Substitutions in a minibinder against CLIP domain-containing serine protease B15-like

The target is CLIP domain-containing serine protease B15-like, from Grapholitini.

Target sequence: MYFKISLLLLLLSISSSKSKMEAFIVGGKEVDIGAWPFIAFIESSHIKFHMVAACGGSLLSSQTVLTAAHCLDDVTDSKTDMSSFRFRIYMGHSSYHRSNMIRLMRQYETPSEYDPHDEDVKGDIGIIFLASPVKFSPSVKKVILFDQRFSYNRDRILLVAGWGKTGPNMISPTSPHLKNIRIHSISPEECKKEIPFIDVSLVVCTAAANEYAYSGDSGGPMVKRGSRYQLGVVSFRHEDTGITVFTSVPEYYDWIQTTQLYLFTKNCK

Starting binder: MRIERRVVEIPARPARGSTRPRRVRVTLARDLDSPDSDRWALKLEWLDTGRTKDGYTIPDPLVDELLRQIRKFEGYPEPS

Co-folded model of the target and the binder:
Amino acid sequence: MYFKISLLLLLLSISSSKSKMEAFIVGGKEVDIGAWPFIAFIESSHIKFHMVAACGGSLLSSQTVLTAAHCLDDVTDSKTDMSSFRFRIYMGHSSYHRSNMIRLMRQYETPSEYDPHDEDVKGDIGIIFLASPVKFSPSVKKVILFDQRFSYNRDRILLVAGWGKTGPNMISPTSPHLKNIRIHSISPEECKKEIPFIDVSLVVCTAAANEYAYSGDSGGPMVKRGSRYQLGVVSFRHEDTGITVFTSVPEYYDWIQTTQLYLFTKNCK
Amino acid sequence: MRIERRVVEIPARPARGSTRPRRVRVTLARDLDSPDSDRWALKLEWLDTGRTKDGYTIPDPLVDELLRQIRKFEGYPEPS
Repeated sequence: MYFKISLLLLLLSISSSKSKMEAFIVGGKEVDIGAWPFIAFIESSHIKFHMVAACGGSLLSSQTVLTAAHCLDDVTDSKTDMSSFRFRIYMGHSSYHRSNMIRLMRQYETPSEYDPHDEDVKGDIGIIFLASPVKFSPSVKKVILFDQRFSYNRDRILLVAGWGKTGPNMISPTSPHLKNIRIHSISPEECKKEIPFIDVSLVVCTAAANEYAYSGDSGGPMVKRGSRYQLGVVSFRHEDTGITVFTSVPEYYDWIQTTQLYLFTKNCK
Repeated sequence: MRIERRVVEIPARPARGSTRPRRVRVTLARDLDSPDSDRWALKLEWLDTGRTKDGYTIPDPLVDELLRQIRKFEGYPEPS
């Protein structure tokens, strides 16, 4: 049995969550939960080793949360026993550890094309079905999915938020408060040139405008400025170029809606 | 800033469609001057592609047990 190796390999989800964060850089600012009432903090913890990892997510309904597939690698790769890991989903507070809206994961789904060992990062999107529904409030609301084909537009202001590292070093501290940053898309042609292995039709590639930026948490939402319209899910940051790659919500829109229907049907009794 | 660092290399599952063995470097690091110095940051690096996974932490008292199990599983001798 390769259980101990499988355990460590299950921690080997592909993620490059580095950013060149700098406190003087415009756009990395603390924000209130009222500006991001759909955002979730997702904690995965190993029961034996108390190894803890964090991801972001967004509330799709009273009982479904959108995230990245690689945030679920602890339970999706191979035949790993889900009892080895505990997932907690925190909502409703800009300091997630002070939240009183916490749910456990009952079930999850990822696209069949997703494989944590593939280099091409296809289908890095997932849905968590919560063990019990959330109560909506001014601090807990659904996100709206952007369902139209995303057109490249460098001038469009996009936002990403999270609690992730405030610097590029592996020991850089995480933020205790929710922060966001302005970003802009780069063309698919530019992205393909810099990251040749990626399928640019399935992602949105971005950079921070003229500054280094906090890149958000894996699985977290990218939205149009001033709205709850989500266009992307944080997938990874390409360290050599500083490009942040998002799974395209419009491209996966039908998968998201079909998968939510399946999860509700399977769990509605 | 006083950085403590520990490094272990382990085998990893091949990429889909490949039988070529892969190795992963596991790095644990902490800043002894940080208020969070009771936990180690953990980073994984696939040595064939250079891709990384980080964002995990583990409590200091459990690091030696983790490393011992990795070494035992890989056939490394136990530290005396």

All structures and binding effects here are computed rather than measured.

1. Relative to the starting design, D54→A seems to leave predicted complex formation about the same. The binder's loop aspartate forms a salt bridge with target K165, while alanine makes no lasting contact, so the bridge probably contributes little. The starting design remains the running best.

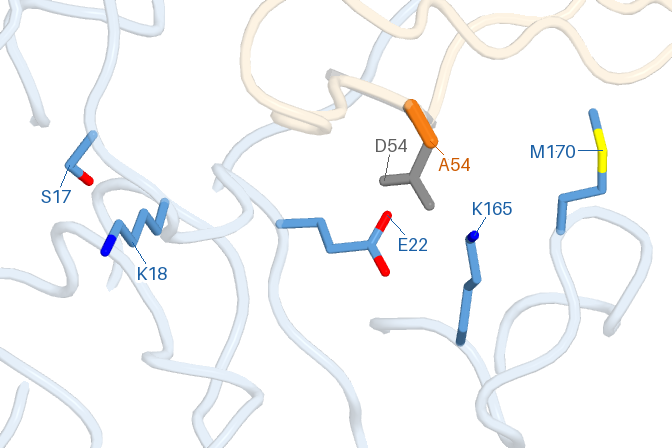
D54→A near target K165 and M170, with the old side chain gray, the new one orange and target residues blue. Only one of the repeated predictions is pictured each time, with dashes for its possible hydrogen bonds; the text counts only contacts that most of the models share.

2. T57→D is predicted to impair binding. In binder strand 5, T57 makes a main-chain hydrogen bond with the backbone of target V52, and the mutant cannot be placed reliably. Aspartate suits strands less well than threonine and may unsettle that pairing. T57 stays.

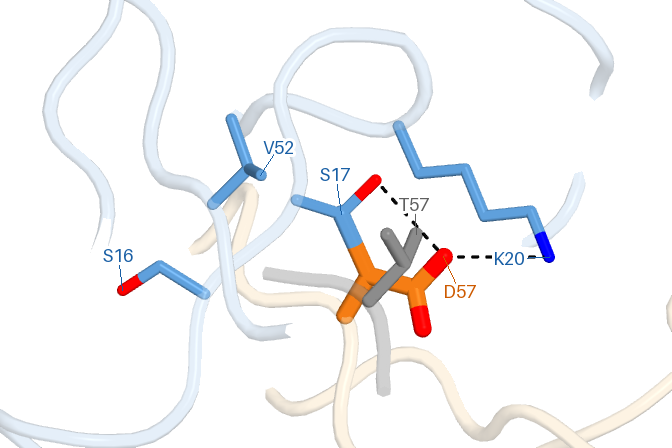
T57→D with target S16, S17, K20 and V52.

3. With L62→E + F73→K in helix 1, the binder is expected to bind better. Glutamate rests against target F49, as leucine did. F73 had no stable partner, whereas lysine hydrogen-bonds to the backbone of target D74 and D77 and lies along T76, D77 and S78. Binder G55 also gains a backbone pairing with target A54. A hydrogen-bond donor plausibly suits the acidic target loop, though neither substitution is tested alone. Both carry forward.

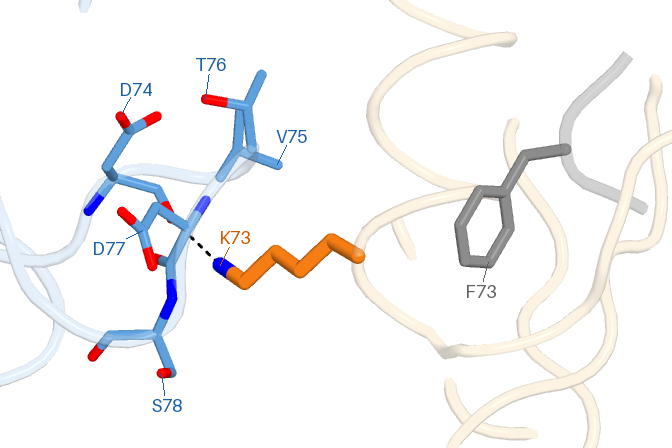
F73→K beside target D74 to S78, with the old binder superposed on the new pose.

4. R13→Y + R22→G + R30→V sharply reduces modelled target engagement. Binder R13, in a loop, and R22, in strand 2, both hydrogen-bonded to target H117, while R30, also in strand 2, grazed target I171. The mutant has no dependable pose. Removing positive charge near an acidic target loop may matter, but the individual effects cannot be separated. The arginines stay.

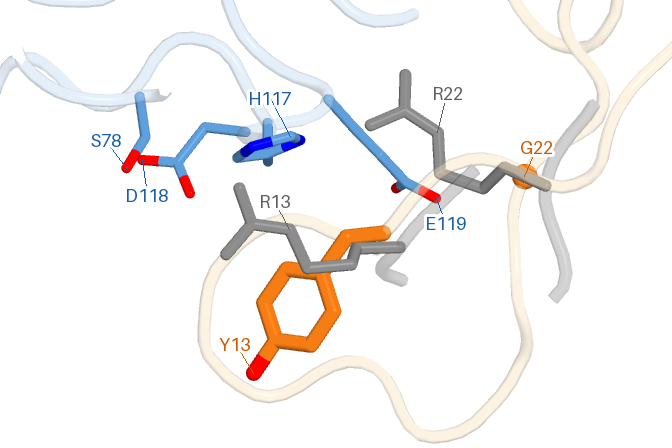
R13→Y and R22→G overlaid on the earlier pose, near target H117, D118 and E119.

5. In mutant P59→N, predicted binding is greatly diminished. The strand 5 proline sits against target H50, and with asparagine no clear binding mode emerges. The ring may supply both a packing surface and a useful backbone restraint. P59 is retained.

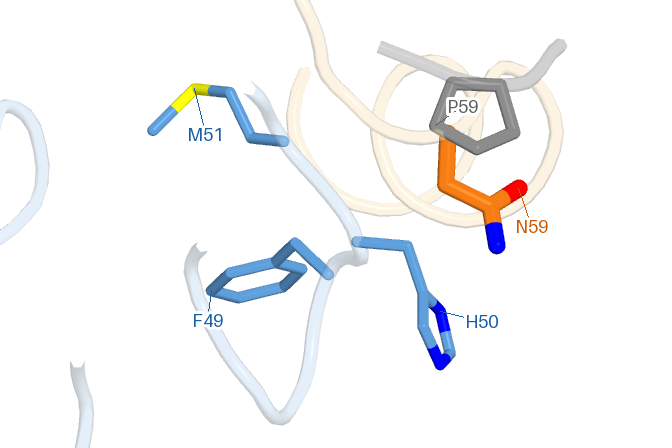
P59→N overlaid on the earlier pose, beside target F49, H50 and M51.

6. The computed affinity with D48→H falls far below that of the running best. The binder's loop aspartate lies close to target E119, so removing its charge might look helpful, yet the mutant's placement becomes uncertain. The contacts do not explain this loss. D48 stays.

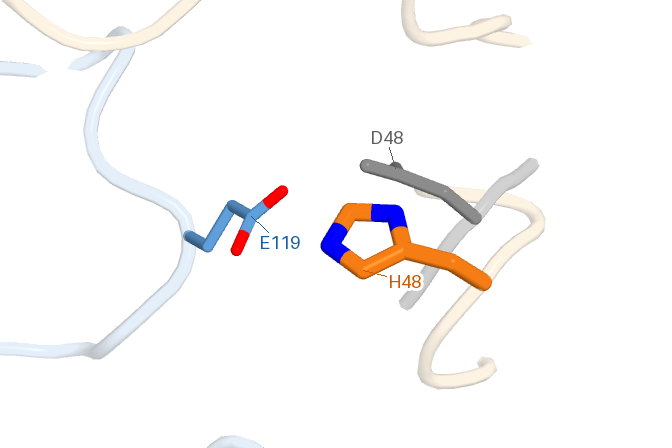
D48→H overlaid on the earlier pose, near target E119.

7. Relative to the running best, T49→D is predicted to disfavor complex formation. This loop threonine touches target E119 and F197. Aspartate keeps the F197 contact but puts a negative charge beside E119, a likely source of repulsion. Binder G55 also loses its backbone bond to target A54. The substitution is dropped.

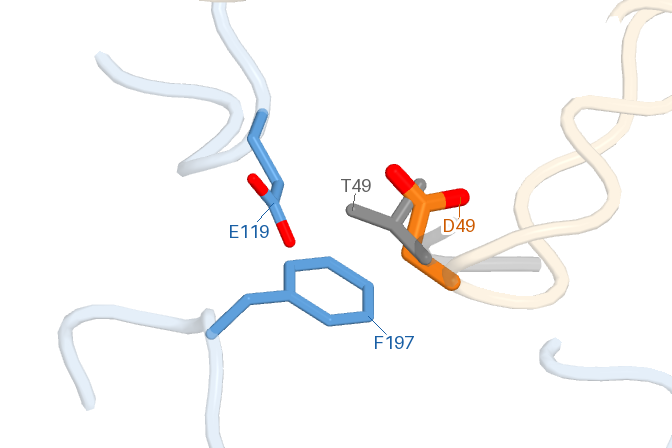
T49→D with target E119 and F197.

8. L28→M appears to impair modelled binding severely. L28, in binder strand 2, has no persistent target contact, yet the mutant finds no reliable pose. Interface contacts offer no explanation, although disturbed packing within the binder is possible. L28 stays.

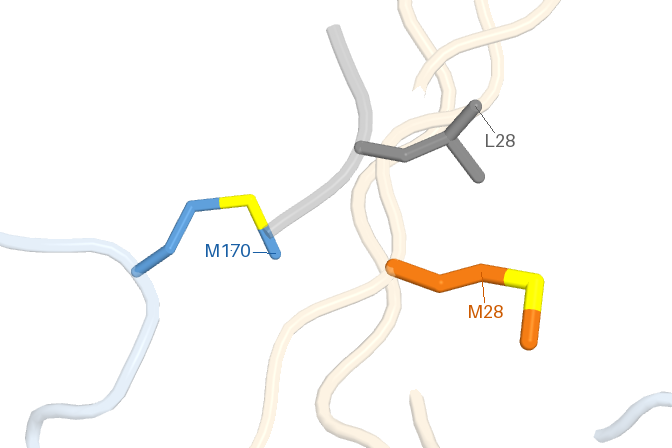
L28→M with target M170.

9. With T49→I in place, the binder is expected to bind far worse. Isoleucine still meets target E119 but loses F197, and salt bridges from binder R16 to target D115 and binder R20 to target E119 disappear. Since aspartate also fares poorly, the site may prefer threonine's combination of small size and an uncharged hydroxyl. T49 is kept.

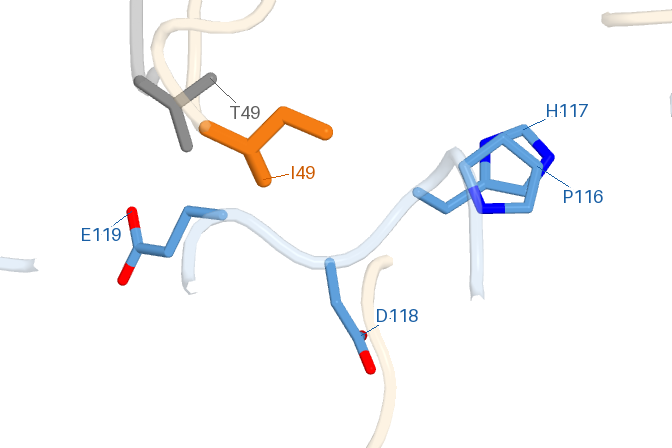
T49→I near target P116 to E119, with the old binder superposed on the new pose.

10. R16→D + K43→R reduces predicted engagement. The binder's loop R16 formed salt bridges with target D115 and D118, whereas aspartate holds no contact with that acidic patch. In strand 3, K43 paired with target E239, while arginine lies against target M170 instead. Either loss of charge pairing could be responsible, and neither substitution is kept.

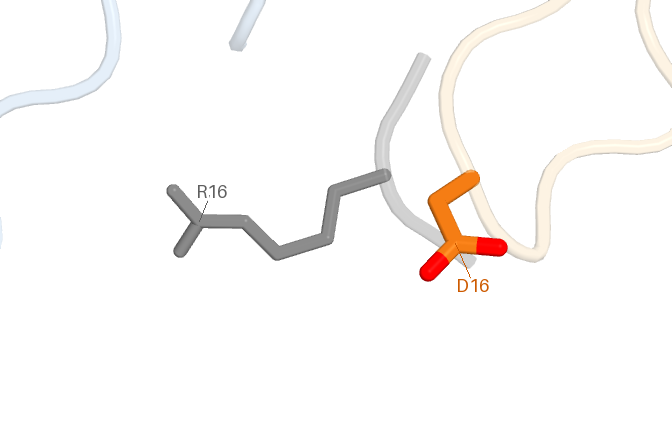
R16→D, with the old binder superposed on the new pose and no target residue close enough to draw.

11. In mutant Q69→E + K73→F, computed binding is diminished. In helix 1, Q69 rested on target F49, but glutamate only brushes F49 and L8. Phenylalanine gives up lysine's hydrogen bonds to the target backbone and meets target L12 as the binder shifts. This fits a need for a donor at binder position 73, though Q69→E may contribute. The running best is unchanged.

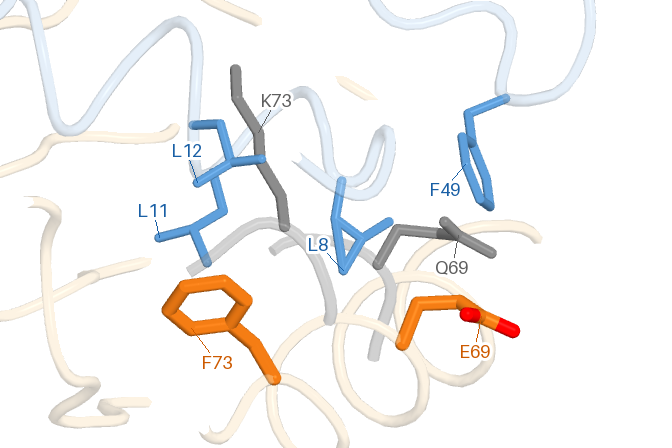
Q69→E and K73→F near target L8, L11, L12 and F49, with the old binder superposed on the new pose.

12. The predicted affinity with E9→Y + W46→Y + K73→N exceeds that of the running best. Binder position 9, in strand 1, has no regular target partner before or after, and position 46, in strand 3, gains only a glancing contact with target P116. N73 hydrogen-bonds to the backbone of target V75 and S78, replacing lysine's bonds to D74 and D77, and binder I70 now reaches target V75. A neutral amide thus seems able to serve this loop, but the gain belongs to the set. All three carry forward.

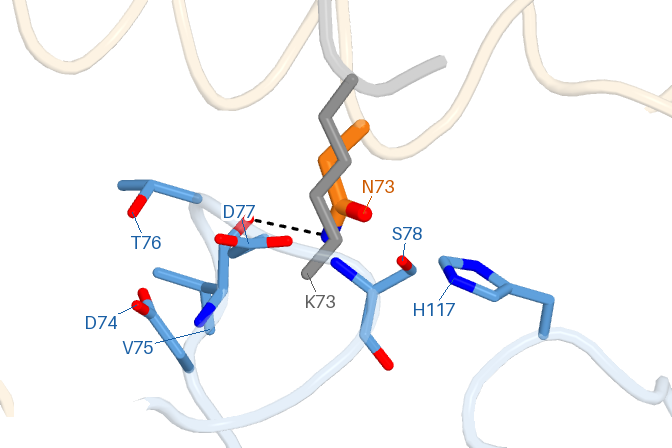
K73→N with target D74 to S78 and H117.

13. Relative to the running best, R39→F + K53→V + Q69→F strongly disfavors the modelled complex. R39, in strand 3, hydrogen-bonded to the backbone of target H50, and K53, in strand 4, lay against target H70 and paired with D73. Their hydrophobic replacements maintain no contact. F69 keeps glutamine's contacts with target F49 and T76, but binder N73 loses its bonds to target V75 and S78. The lost polar interactions are the likely cost, and the set is discarded.

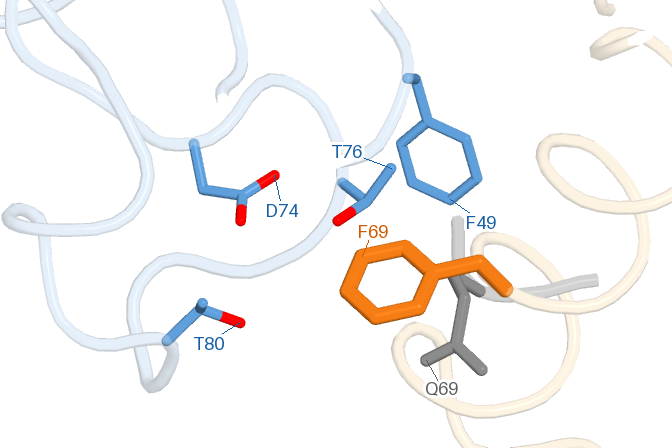
Q69→F with target F49, D74, T76 and T80.

14. E74→Y appears to improve predicted binding. The helix 1 glutamate only grazed target H117, whereas tyrosine packs against both V75 and H117. Binder N73 gains a hydrogen bond to H117, although binder R13 loses its own and R16 loses bonds to target D115 and D118. The ring probably helps by adding packing surface while removing a negative charge near acidic loops. This becomes the running best.

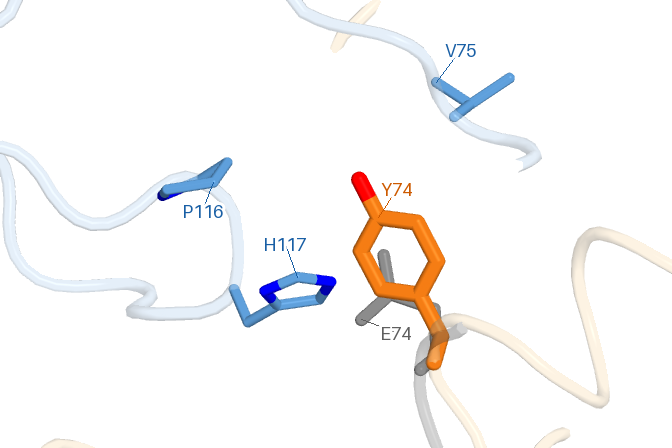
E74→Y with target V75, P116 and H117.

15. With T49→M, the binder is expected to bind much worse. Methionine preserves the contacts with target E119 and F197. Some contacts appear elsewhere, but binder R13 loses its packing with target H117, K43 its salt bridge to target E239, and K53 its packing with target H70. The longer side chain may disturb the wider fit, consistent with a site suited to threonine. T49 stays.

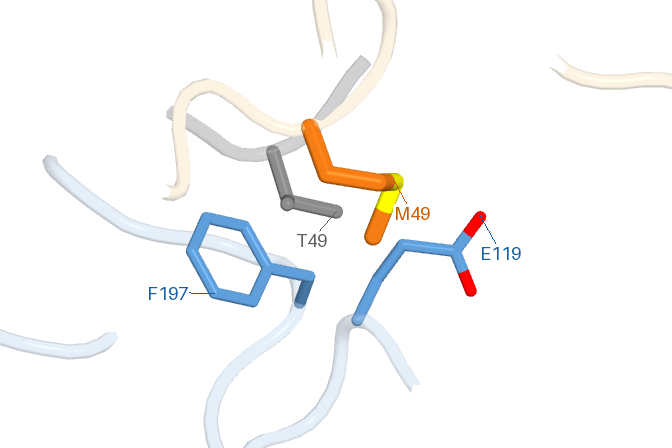
T49→M with target E119 and F197.

16. A41→S + G55→F + N73→L greatly reduces computed engagement. Binder position 41, in strand 3, skims target M170 and I171 either way. The loop glycine paired with the backbone of target A54, while phenylalanine instead contacts target M51, V52, A53 and V75. Leucine remains against the target's V75 loop but cannot make asparagine's side-chain hydrogen bonds. Binder R39 and K43 also lose their bonds to target H50 and E239, respectively. Added packing apparently cannot replace these polar interactions, though no single substitution can be blamed. None is kept.

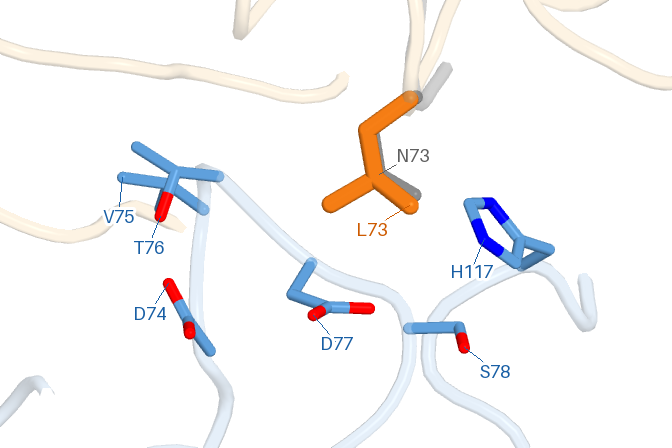
N73→L with target D74 to S78 and H117.

The best design overall is mutant 14, which carries E9→Y + W46→Y + L62→E + F73→N + E74→Y. It is predicted to bind far better than the start, with a confidently modelled interface.

Final binder: MRIERRVVYIPARPARGSTRPRRVRVTLARDLDSPDSDRWALKLEYLDTGRTKDGYTIPDPEVDELLRQIRKNYGYPEPS

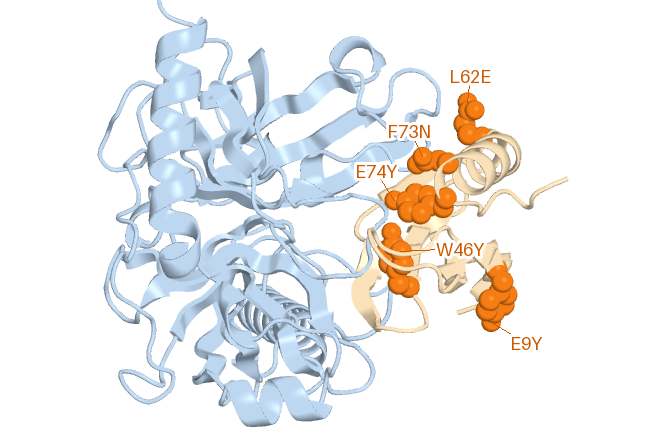
The whole final complex, with the target pale blue, the binder pale orange and side chains that differ from the start as orange spheres.

The predictions favor a binder that pairs its backbone with target V52 and A54, using a strand-friendly threonine at 57 and glycine at 55, with proline at 59 against target H50. Helix 1 covers target F49 and does best with a hydrogen-bonding side chain at 73, facing the backbone of target D74 to S78, and tyrosine at 74 against target V75 and H117.

They also favor keeping binder R39 as a donor to target H50, and the basic R22, K43 and K53 opposite target E119, E239 and D73, although these are changed only in groups. The salt bridge from binder D54 looks dispensable. Changes to avoid in the binder are acidic or larger hydrophobic residues in place of T49, aspartate at 57, and wholesale exchange of polar contacts for hydrophobic ones. Binder L28 and D48 are also best left alone, even though their contacts do not show why.